# Shaping an antibody Fv against a bacterial cupin domain

The starting design is an antibody Fv whose heavy and light chains share one surface of the target, a cupin domain-containing protein from an Acidimicrobiaceae bacterium, annotated as (S)-ureidoglycine aminohydrolase. All structures and binding outcomes here come from computation, not measurement.

Target: MDPANVIGEAVEHEYVFHLGAPTWGELVAGVWSCSPCTERIDSQPCDEFCQILEGTVVLTADDGTVHEFGPGDGFVIPVGWAGTWHMPVAVRKTYVILDPAPSTDAA

Starting design: VH: DVQLQESGPSLVKPSQTLSLTCSVTGDSIRRGAWSWIRKFPGNRLEYMGYVDSKGGTSYNPSLKSRISITRDTSKNQYYLDLNSVTTEDTATYYCANVYGYYWGQGTLVTVSA VL: DIVLTQSPATLSVTPGNSVSLSCRASQSRHYFRHWYQQKSHESPRLLIKYTTLRMSGIPSRFRGRGRGTRFRLSINSVETEDFGMYFCQQKDSGLYTFGGGTKLEIK

Here is the predicted structure of the unmutated complex.
């Protein structure tokens, strides 16, 4: 983790409980937790759904938009999103991402 | 089981075009995306590019002026053409699916006068 | 463009000892952190995808972890079949990038 992007020591745990079929894309679902920290995301690589189980996540987009999420809240981080994840307390979340097979079709 | 196999010449002269074929069995190349990767004598890997399910391509910017990846879905084959080669293009060339699950055995291509 | 820097370039280890290989990206790509093994005269083999997920048939002595721009591959109690090259990989926008590799060799 980039030291300039860390407010505390980041300790992460991850349990992936699903991986989808490889020929049309990969669907990944799991549980993730982290000690308090702040992380910069330069460009979200794929759409990600998150549901917060414990703790607090504060998202600050590069345009200055701020959202705060706590236990029970769900949200989607779209592909290309850039900003900061701030976790003032330890966080646990479930997540789902889809890594689609490369295609020249644009949405 | 999906299998990939590279074929083509093992020796190419400088300034010529390096042309390789990847033959795929066990799955249709109409689905997914299919890539070329090479390994230089110093054990460095370079991702060259891929052709996707619609025939579109994405190339390593360092190769973009010289590389072409194409396919023939009726033969279940896809191809690498690398133009204007030099001795620095000497490498073992691999075909692989884009997710890295399936790889060919690799073929050494030497570029030498 | 993402540059992946692997360290060390060479690791000499006595079988039975544990090692850790490091990969640092110039930019974070959160999930798309993968590891490959290549033994002499073989094609690369996928070991770990999405930072922590071991591929089918990969022994539990291989473990991945990481966050942000840094990720690691640990091999607990190295066995003689583990010697060879190890490459990290990260997905960038529309392209994949390999690290420079770490050679794991017998001490």
């Amino acid at each position: 983790m980039d030291p300039a992007n860390v407010i505390g020591e980041a300790v992460e745990h991850e349990y992936v409980f699903h991986l989808g079929a490889p020929t049309w894309g990969e669907l990944v679902a799991g549980v993730w937790s982290c000690s308090p920290c702040t992380e910069r995301i330069d460009s979200q690589p794929c759409d990600e759904f998150c549901q917060i189980l414990e703790g607090t996540v504060v998202l600050t987009a590069d345009d200055g938009t701020v959202h705060e999420f706590g236990p029970g809240d769900g949200f989607v981080i779209p592909v290309g999103w850039a900003g900061t994840w701030h976790m003032p307390v330890a966080v646990r979340k479930t997540y789902v991402i889809l890594d689609p097979a490369p295609s020249t079709d644009a949405a | 089981d999906v299998q990939l196999q590279e074929s083509g010449p093992s020796l190419v002269k400088p300034s010529q075009t390096l042309s390789l074929t990847c033959s795929v069995t066990g799955d249709s190349i109409r689905r997914g995306a299919w890539s070329w990767i090479r390994k230089f004598p110093g054990n460095r890997l370079e991702y060259m590019g891929y052709v996707d399910s619609k025939g579109g391509t994405s190339y390593n910017p360092s190769l973009k002026s010289r590389i072409s990846i194409t396919r023939d879905t009726s033969k279940n084959q896809y191809y690498l053409d690398l133009n204007s080669v030099t001795t620095e293009d000497t490498a073992t060339y691999y075909c692989a699916n884009v997710y890295g699950y399936y790889w060919g055995q690799g073929t050494l291509v030497t570029v030498s006068a | 463009d993402i540059v992946l820097t692997q360290s060390p370039a060479t690791l000499s280890v006595t079988p039975g000892n544990s090692v850790s290989l490091s990969c640092r990206a110039s930019q974070s790509r959160h999930y798309f952190r993968h590891w490959y093994q290549q033994k002499s005269h073989e094609s690369p083999r996928l070991l770990i995808k999405y930072t922590t997920l071991r591929m089918s048939g990969i022994p539990s002595r291989f473990r991945g972890r990481g966050r942000g721009t840094r990720f690691r591959l640990s091999i607990n109690s190295v066995e003689t079949e583990d010697f060879g090259m190890y490459f990290c990989q990260q997905k960038d926008s529309g392209l994949y990038t390999f690290g420079g590799g770490t050679k794991l060799e017998i001490k």

Heavy-chain residues carry the prefix H:, light-chain residues L:, and target residues none. Numbering is sequential along each chain and follows no antibody scheme.

The heavy chain surrounds the target's loop residue P102 with H:A33, H:Y50, H:D52 and H:V98, while H:Y99 lies against G25 and E26. The light chain covers neighboring strands and the loop at P45, with L:K49 and L:K91 forming salt bridges to E26 and D99, respectively. Each design is compared with the best so far, called the working design.

## Design 1

H:D27L/H:D52Q/L:Y50K changes three positions. H:D27 has no steady contact, H:D52 touches P102 and S103 and hydrogen-bonds to the T104 backbone, and L:Y50 hydrogen-bonds to E26 and D99 while covering V28 and I97.

In the prediction, these mutations make the binder less sticky toward the target. No reliable pose emerges, so the cause cannot be located. The starting design stays.

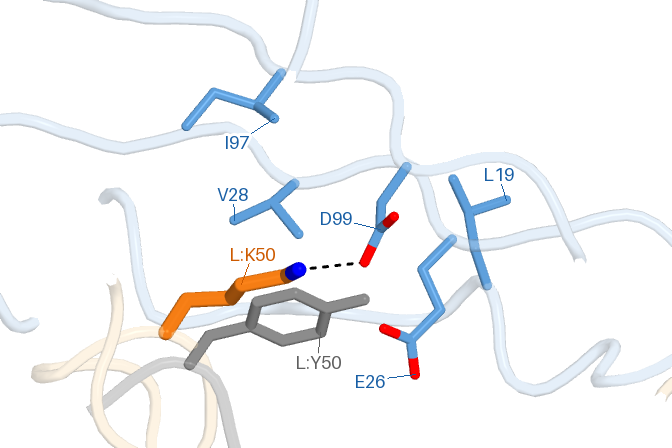
L:Y50K near E26, V28 and D99, with the old side chain gray, the new one orange and target residues blue. Throughout, dashed lines are the polar contacts of just the one model drawn; the discussion ignores those that don't recur across predictions.

## Design 2

H:A33S/H:Y50F/H:V98Y replaces three residues that rest against P102.

With these in place, the binder is predicted to outbind the starting design. All three still contact P102, and L:H30 and L:Y31 gain P45, although H:D52 and H:K54 lose some packing. Aromatic faces suit proline rings, so a better enclosure of P102 is plausible, but no single mutation can be credited. This becomes the working design.

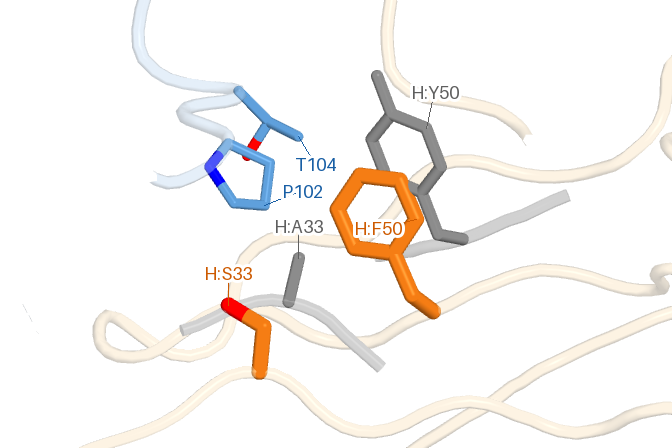
H:Y50F and H:A33S beside P102 and T104.

## Design 3

L:F32W enlarges a CDR-L1 ring lying against P45 and D99.

Predicted binding is maintained. Tryptophan adds contact with C46 and a hydrogen bond to D99, but L:H30 leaves P45 and L:R67 loses a salt bridge to E12. Gains and losses may cancel, and phenylalanine stays.

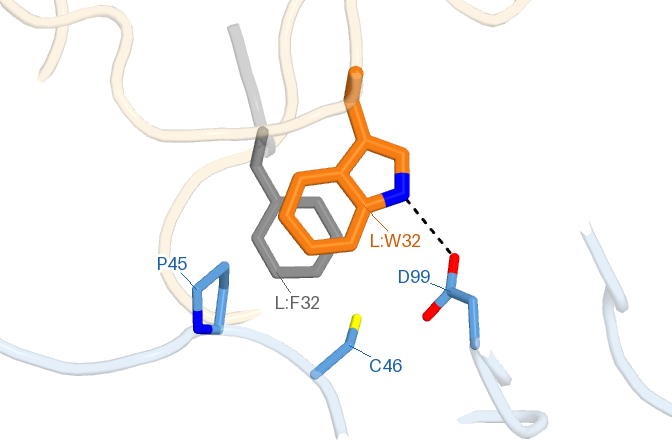
L:F32W with P45, C46 and D99.

## Design 4

H:S33V alters a small CDR-H1 residue touching P102.

The modelled binder is no more or less sticky. Valine also touches P102, suggesting that the serine hydroxyl matters little. The working design is unchanged.

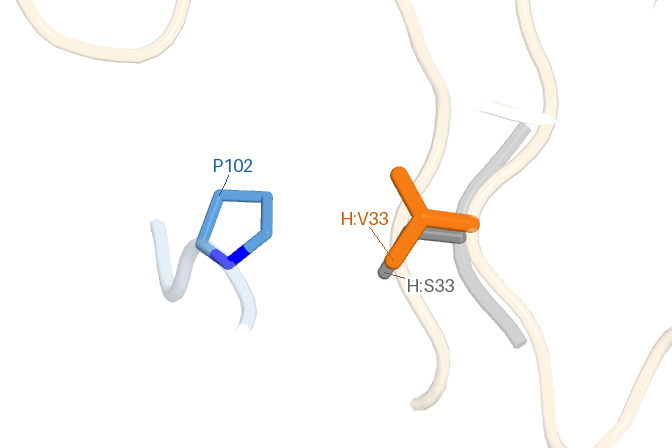
H:S33V next to P102.

## Design 5

H:Y101D replaces a CDR-H3 tyrosine that leans on E26 and hydrogen-bonds to it.

The binder is expected to match the working design. Aspartate gives up the hydrogen bond and brings a like charge close to E26, so the contacts do not explain this tolerance. Tyrosine is retained.

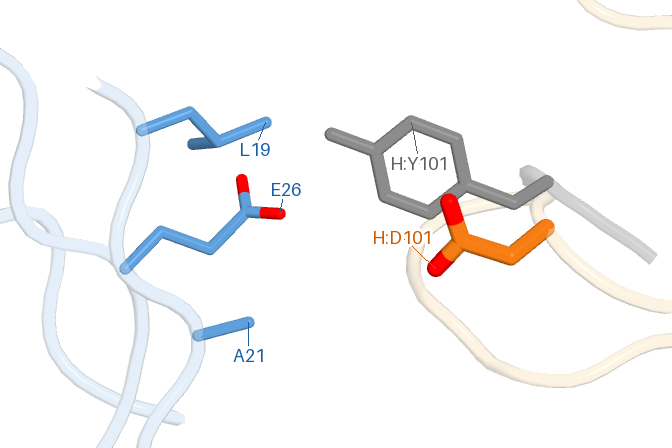
H:Y101D near L19, A21 and E26.

## Design 6

In H:Y98V/H:Y99R/L:G94R, the original H:Y98 contacts P102, H:Y99 contacts G25 and E26, and L:G94 has no steady partner.

Computed binding holds about level. H:R99 forms a salt bridge with D99 and L:R94 with D105, while H:V98 only grazes P102 and H:S33 loses it. Charge pairing may compensate for a looser hold on the proline. None of the mutations is kept.

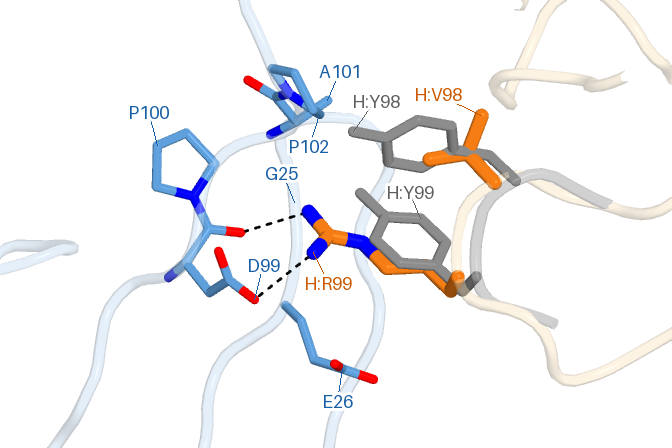
H:Y99R and H:Y98V among E26, D99 and P102.

## Design 7

H:Y99H/H:Y101F/L:K91Y changes the two tyrosines beside E26 and the lysine paired with D99.

The predicted binder is far less sticky, and it cannot be placed with confidence. Removing tyrosine hydroxyls and a positive charge together may leave this acidic patch poorly matched, though the individual effects are unknown. The working design stands.

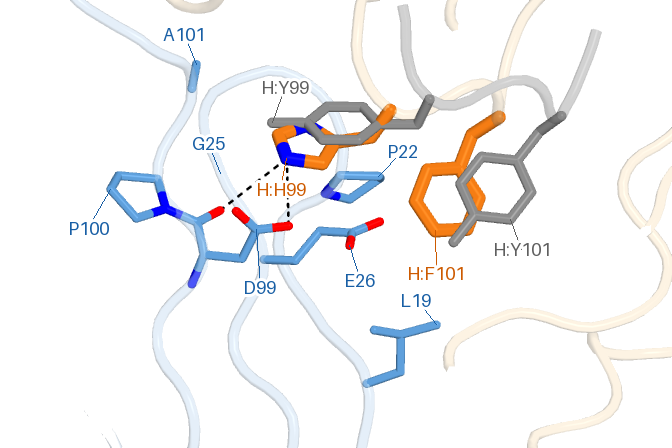
H:Y99H and H:Y101F near G25, E26 and D99.

## Design 8

L:R29H/L:M55W changes an arginine without steady contacts and a methionine that brushes L19.

The binder is predicted to underperform the working design. L:W55 settles against L19 and L:H29 stays free, but L:Y31 loses its hydrogen bond to E48 and L:R67 its salt bridge to E12. Since design 3 tolerates losing that bridge, the contacts explain little. Both mutations are dropped.

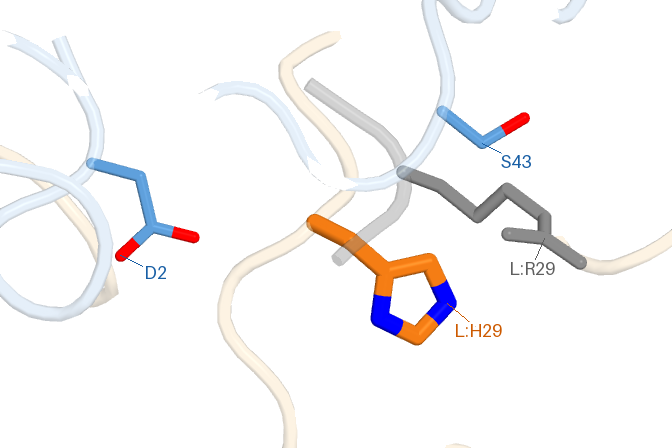
L:R29H near D2 and S43.

## Design 9

H:S58R/L:K91S replaces a serine at the edge of T104 and the lysine bridging to D99.

Binding is expected to be maintained. H:R58 hydrogen-bonds to the S103 backbone and reaches A107, while L:S91 has no steady contact. Either the salt bridge is dispensable or the new contacts offset its loss. Neither mutation is adopted.

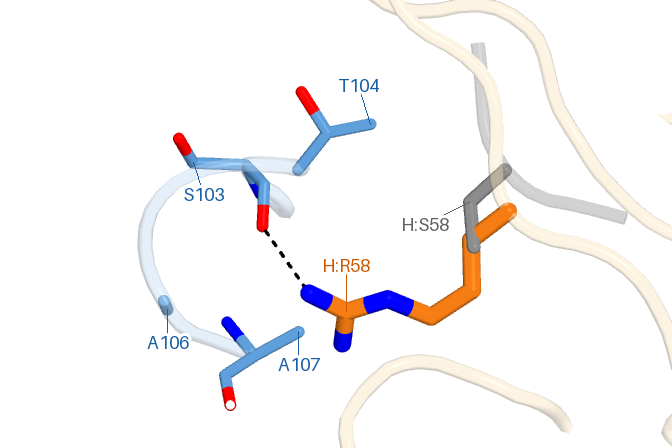
H:S58R beside S103, T104 and A107.

## Design 10

H:S53Y/H:Y99W enlarges a CDR-H2 serine with no steady partner and the CDR-H3 tyrosine against G25 and E26.

In the model, the pair makes the binder stickier. H:W99 spans G25, E26, D99, P100 and A101, while H:Y53 skims P102 and S103. The broad indole probably covers this surface more fully, although its effect is not isolated. Both mutations enter the working design.

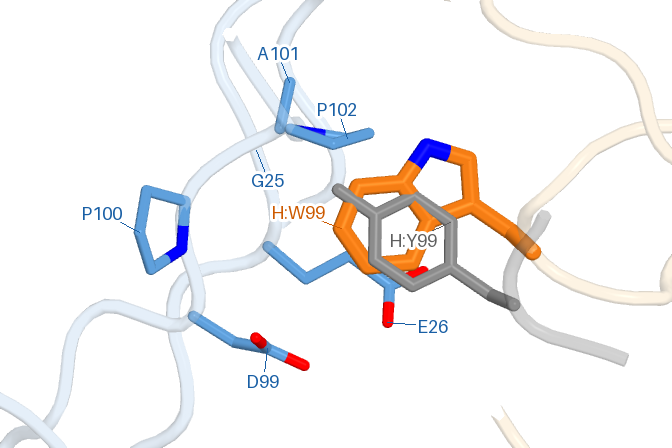
H:Y99W with G25, E26 and the stretch from D99 to P102.

## Design 11

H:R31S shortens a CDR-H1 residue that has no steady target contact.

The binder is predicted to match the working design. Serine only brushes T23, suggesting that this side chain contributes little in the present pose. Arginine stays.

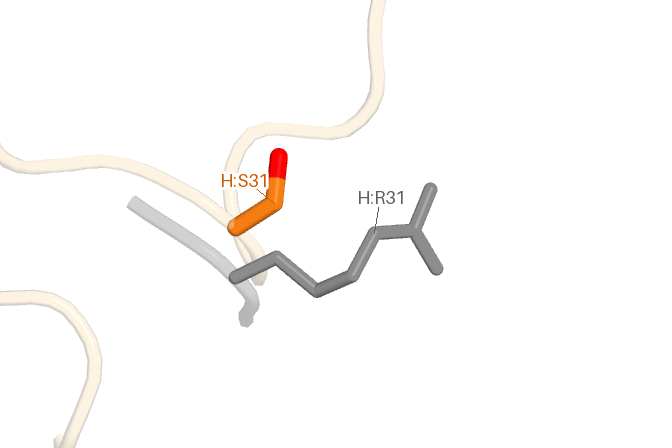
H:R31S, with no target residue close enough to be drawn.

## Design 12

In H:T57A/L:Y50K/L:T52S, the original H:T57 makes a backbone hydrogen bond to T104, L:Y50 hydrogen-bonds to E26 and D99, and L:T52 lightly touches E14 and V16.

Predicted binding is enhanced, and the pose shifts. L:K50 forms salt bridges with E26 and D99 while still contacting V28, and L:S52 hydrogen-bonds to E14. H:A57 only skims T104, but H:Y53 gains T23 and A101.

A flexible, positive side chain plausibly suits the two carboxylates. However, L:Y50K also occurs in design 1, so any benefit seems to depend on the surrounding residues. All three mutations are carried forward.

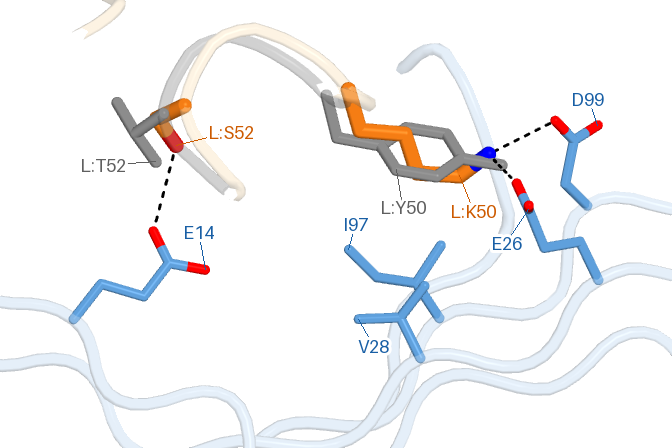
L:Y50K and L:T52S near E14, E26 and D99, with the old binder laid onto the new pose.

## Design 13

In L:Y31V/L:F32G/L:S52Y, the original L:Y31 brushes P45, L:F32 rests on P45 and C46, and L:S52 hydrogen-bonds to E14.

The modelled binder is far less sticky. L:G32 has no steady contact, L:V31 just reaches D99, and L:Y52 grazes E12 and E14. Uncovering the P45 loop and losing the E14 hydrogen bond probably both contribute. The working design remains.

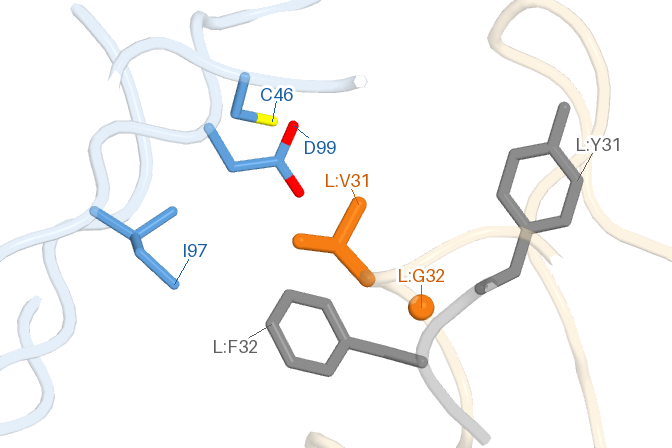
L:Y31V and L:F32G near C46, I97 and D99, with the old binder laid onto the new pose.

## Design 14

H:W99R/L:S93Y replaces the tryptophan covering A21, G25, E26 and D99 through A101, along with a CDR-L3 serine that has no steady partner.

The binder is predicted to fall far short of the working design. H:R99 forms salt bridges with E26 and D99 but packs only against E26, and L:Y93 stays free. Design 6 tolerates arginine here, but there it replaces tyrosine and L:K50 is absent. Now it may sacrifice more surface and compete with the lysine for the same carboxylates. The pair is discarded.

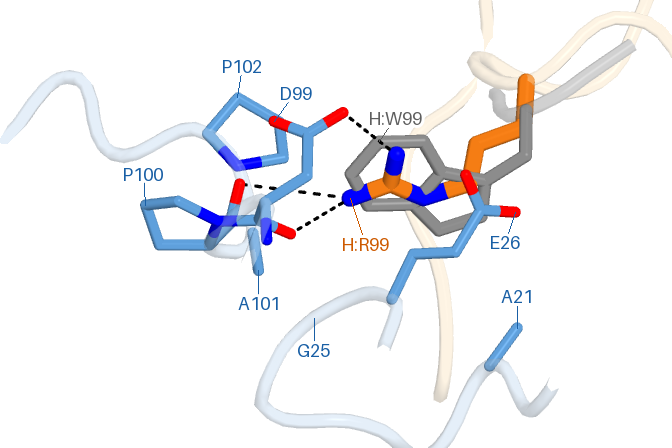
H:W99R among A21, G25, E26 and D99 through P102.

## Design 15

In H:Y53K/H:Y98E/L:L53I, the original H:Y53 contacts T23 and A101, H:Y98 contacts P102, and L:L53 contacts E14, V16 and V28.

Computed binding is greatly reduced. H:K53 hydrogen-bonds to the T23 backbone but leaves A101, and L:I53 keeps V16 and V28. H:E98 still touches P102, while H:S33 loses it. A carboxylate beside a nonpolar proline, on an already acidic target, is a plausible liability. The set is not kept.

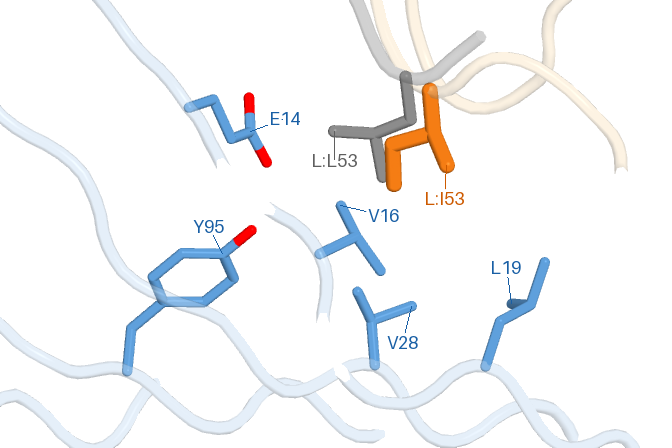
L:L53I near E14, V16, L19 and V28.

## Design 16

L:L53I alone changes the CDR-L2 leucine touching E14, V16 and V28.

In the prediction, the binder becomes stickier. Isoleucine keeps both valines and no longer contacts E14, so its branching may fit this hydrophobic strand surface better. The result also suggests that the heavy-chain mutations cause the loss in design 15. L:I53 joins the working design.

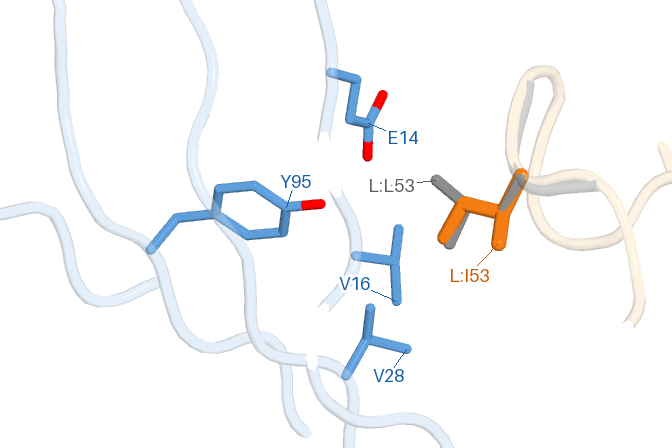
L:L53I with E14, V16, V28 and Y95.

## Design 17

H:Y53E/H:S58T/L:S28D replaces the tyrosine against T23 and A101, a serine brushing T104 and another brushing D42.

The binder is expected to underperform the working design. H:E53 has no steady contact, H:T58 remains peripheral, and L:D28 brings a like charge near D42. Lost ring packing and added repulsion are both possible causes. The working design is unchanged.

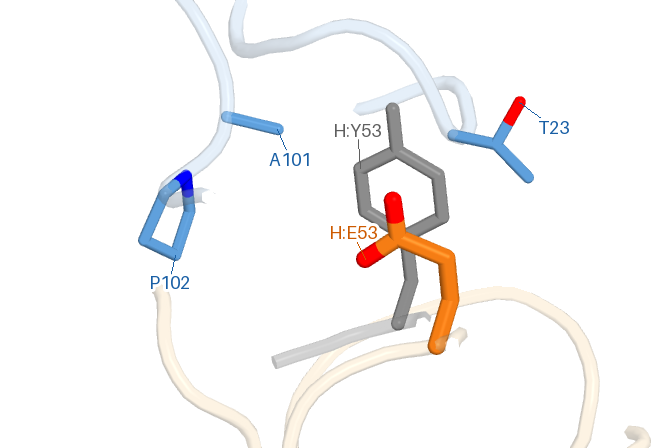
H:Y53E near T23, A101 and P102.

## Design 18

In H:R31T/H:Y98Q/L:F32L, the original H:R31 makes a backbone hydrogen bond to T23, H:Y98 contacts P102, and L:F32 contacts P45 and C46.

Predicted binding is greatly reduced, and no dependable pose is found. Removing aromatic rings from both proline sites may be responsible, but the mutations cannot be separated. None is kept.

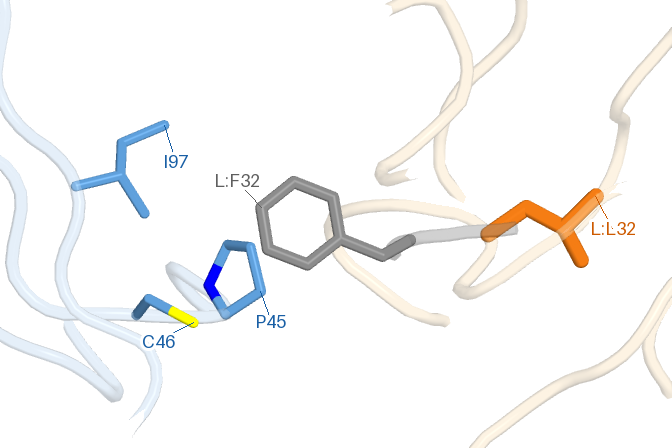
L:F32L near P45, C46 and I97, with the variant laid onto the earlier design's pose.

## What the target asks of a binder

The best overall is design 16, which carries H:A33S/H:Y50F/H:S53Y/H:T57A/H:V98Y/H:Y99W and L:Y50K/L:T52S/L:L53I. It is predicted to bind far better than the start, with moderate confidence in its interface.

Final design: VH: DVQLQESGPSLVKPSQTLSLTCSVTGDSIRRGSWSWIRKFPGNRLEYMGFVDYKGGASYNPSLKSRISITRDTSKNQYYLDLNSVTTEDTATYYCANYWGYYWGQGTLVTVSA VL: DIVLTQSPATLSVTPGNSVSLSCRASQSRHYFRHWYQQKSHESPRLLIKKTSIRMSGIPSRFRGRGRGTRFRLSINSVETEDFGMYFCQQKDSGLYTFGGGTKLEIK

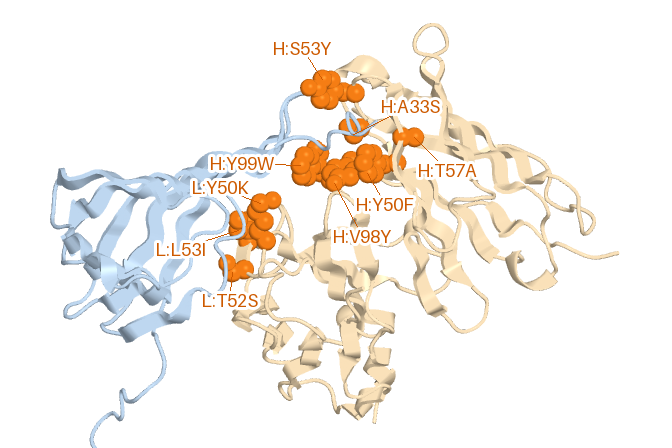
The final complex, with the target pale blue, the binder pale orange and side chains that differ from the start as orange spheres.

The predictions favor aromatic cover over the target's loops: H:F50 and H:Y98 at P102, H:Y53 at T23 and A101, and L:Y31 and L:F32 at P45. Serine or valine serves at H:33. Around E26 and D99, they favor a broad tryptophan at H:99 with positive partners from L:K49 and L:K50, while the contributions of L:K91 and H:Y101 are less certain. On the strands, they favor isoleucine at L:53 against V16 and V28, beside a small hydrogen-bonding residue at L:52 for E14.

The predictions generally disfavor replacing the rings at H:53, H:98 or L:32 with charged, polar or smaller side chains, or trading H:W99 for arginine, though this evidence comes from combined mutations. Added acidic residues bring no predicted gain, and extra salt bridges do not reliably make up for lost packing.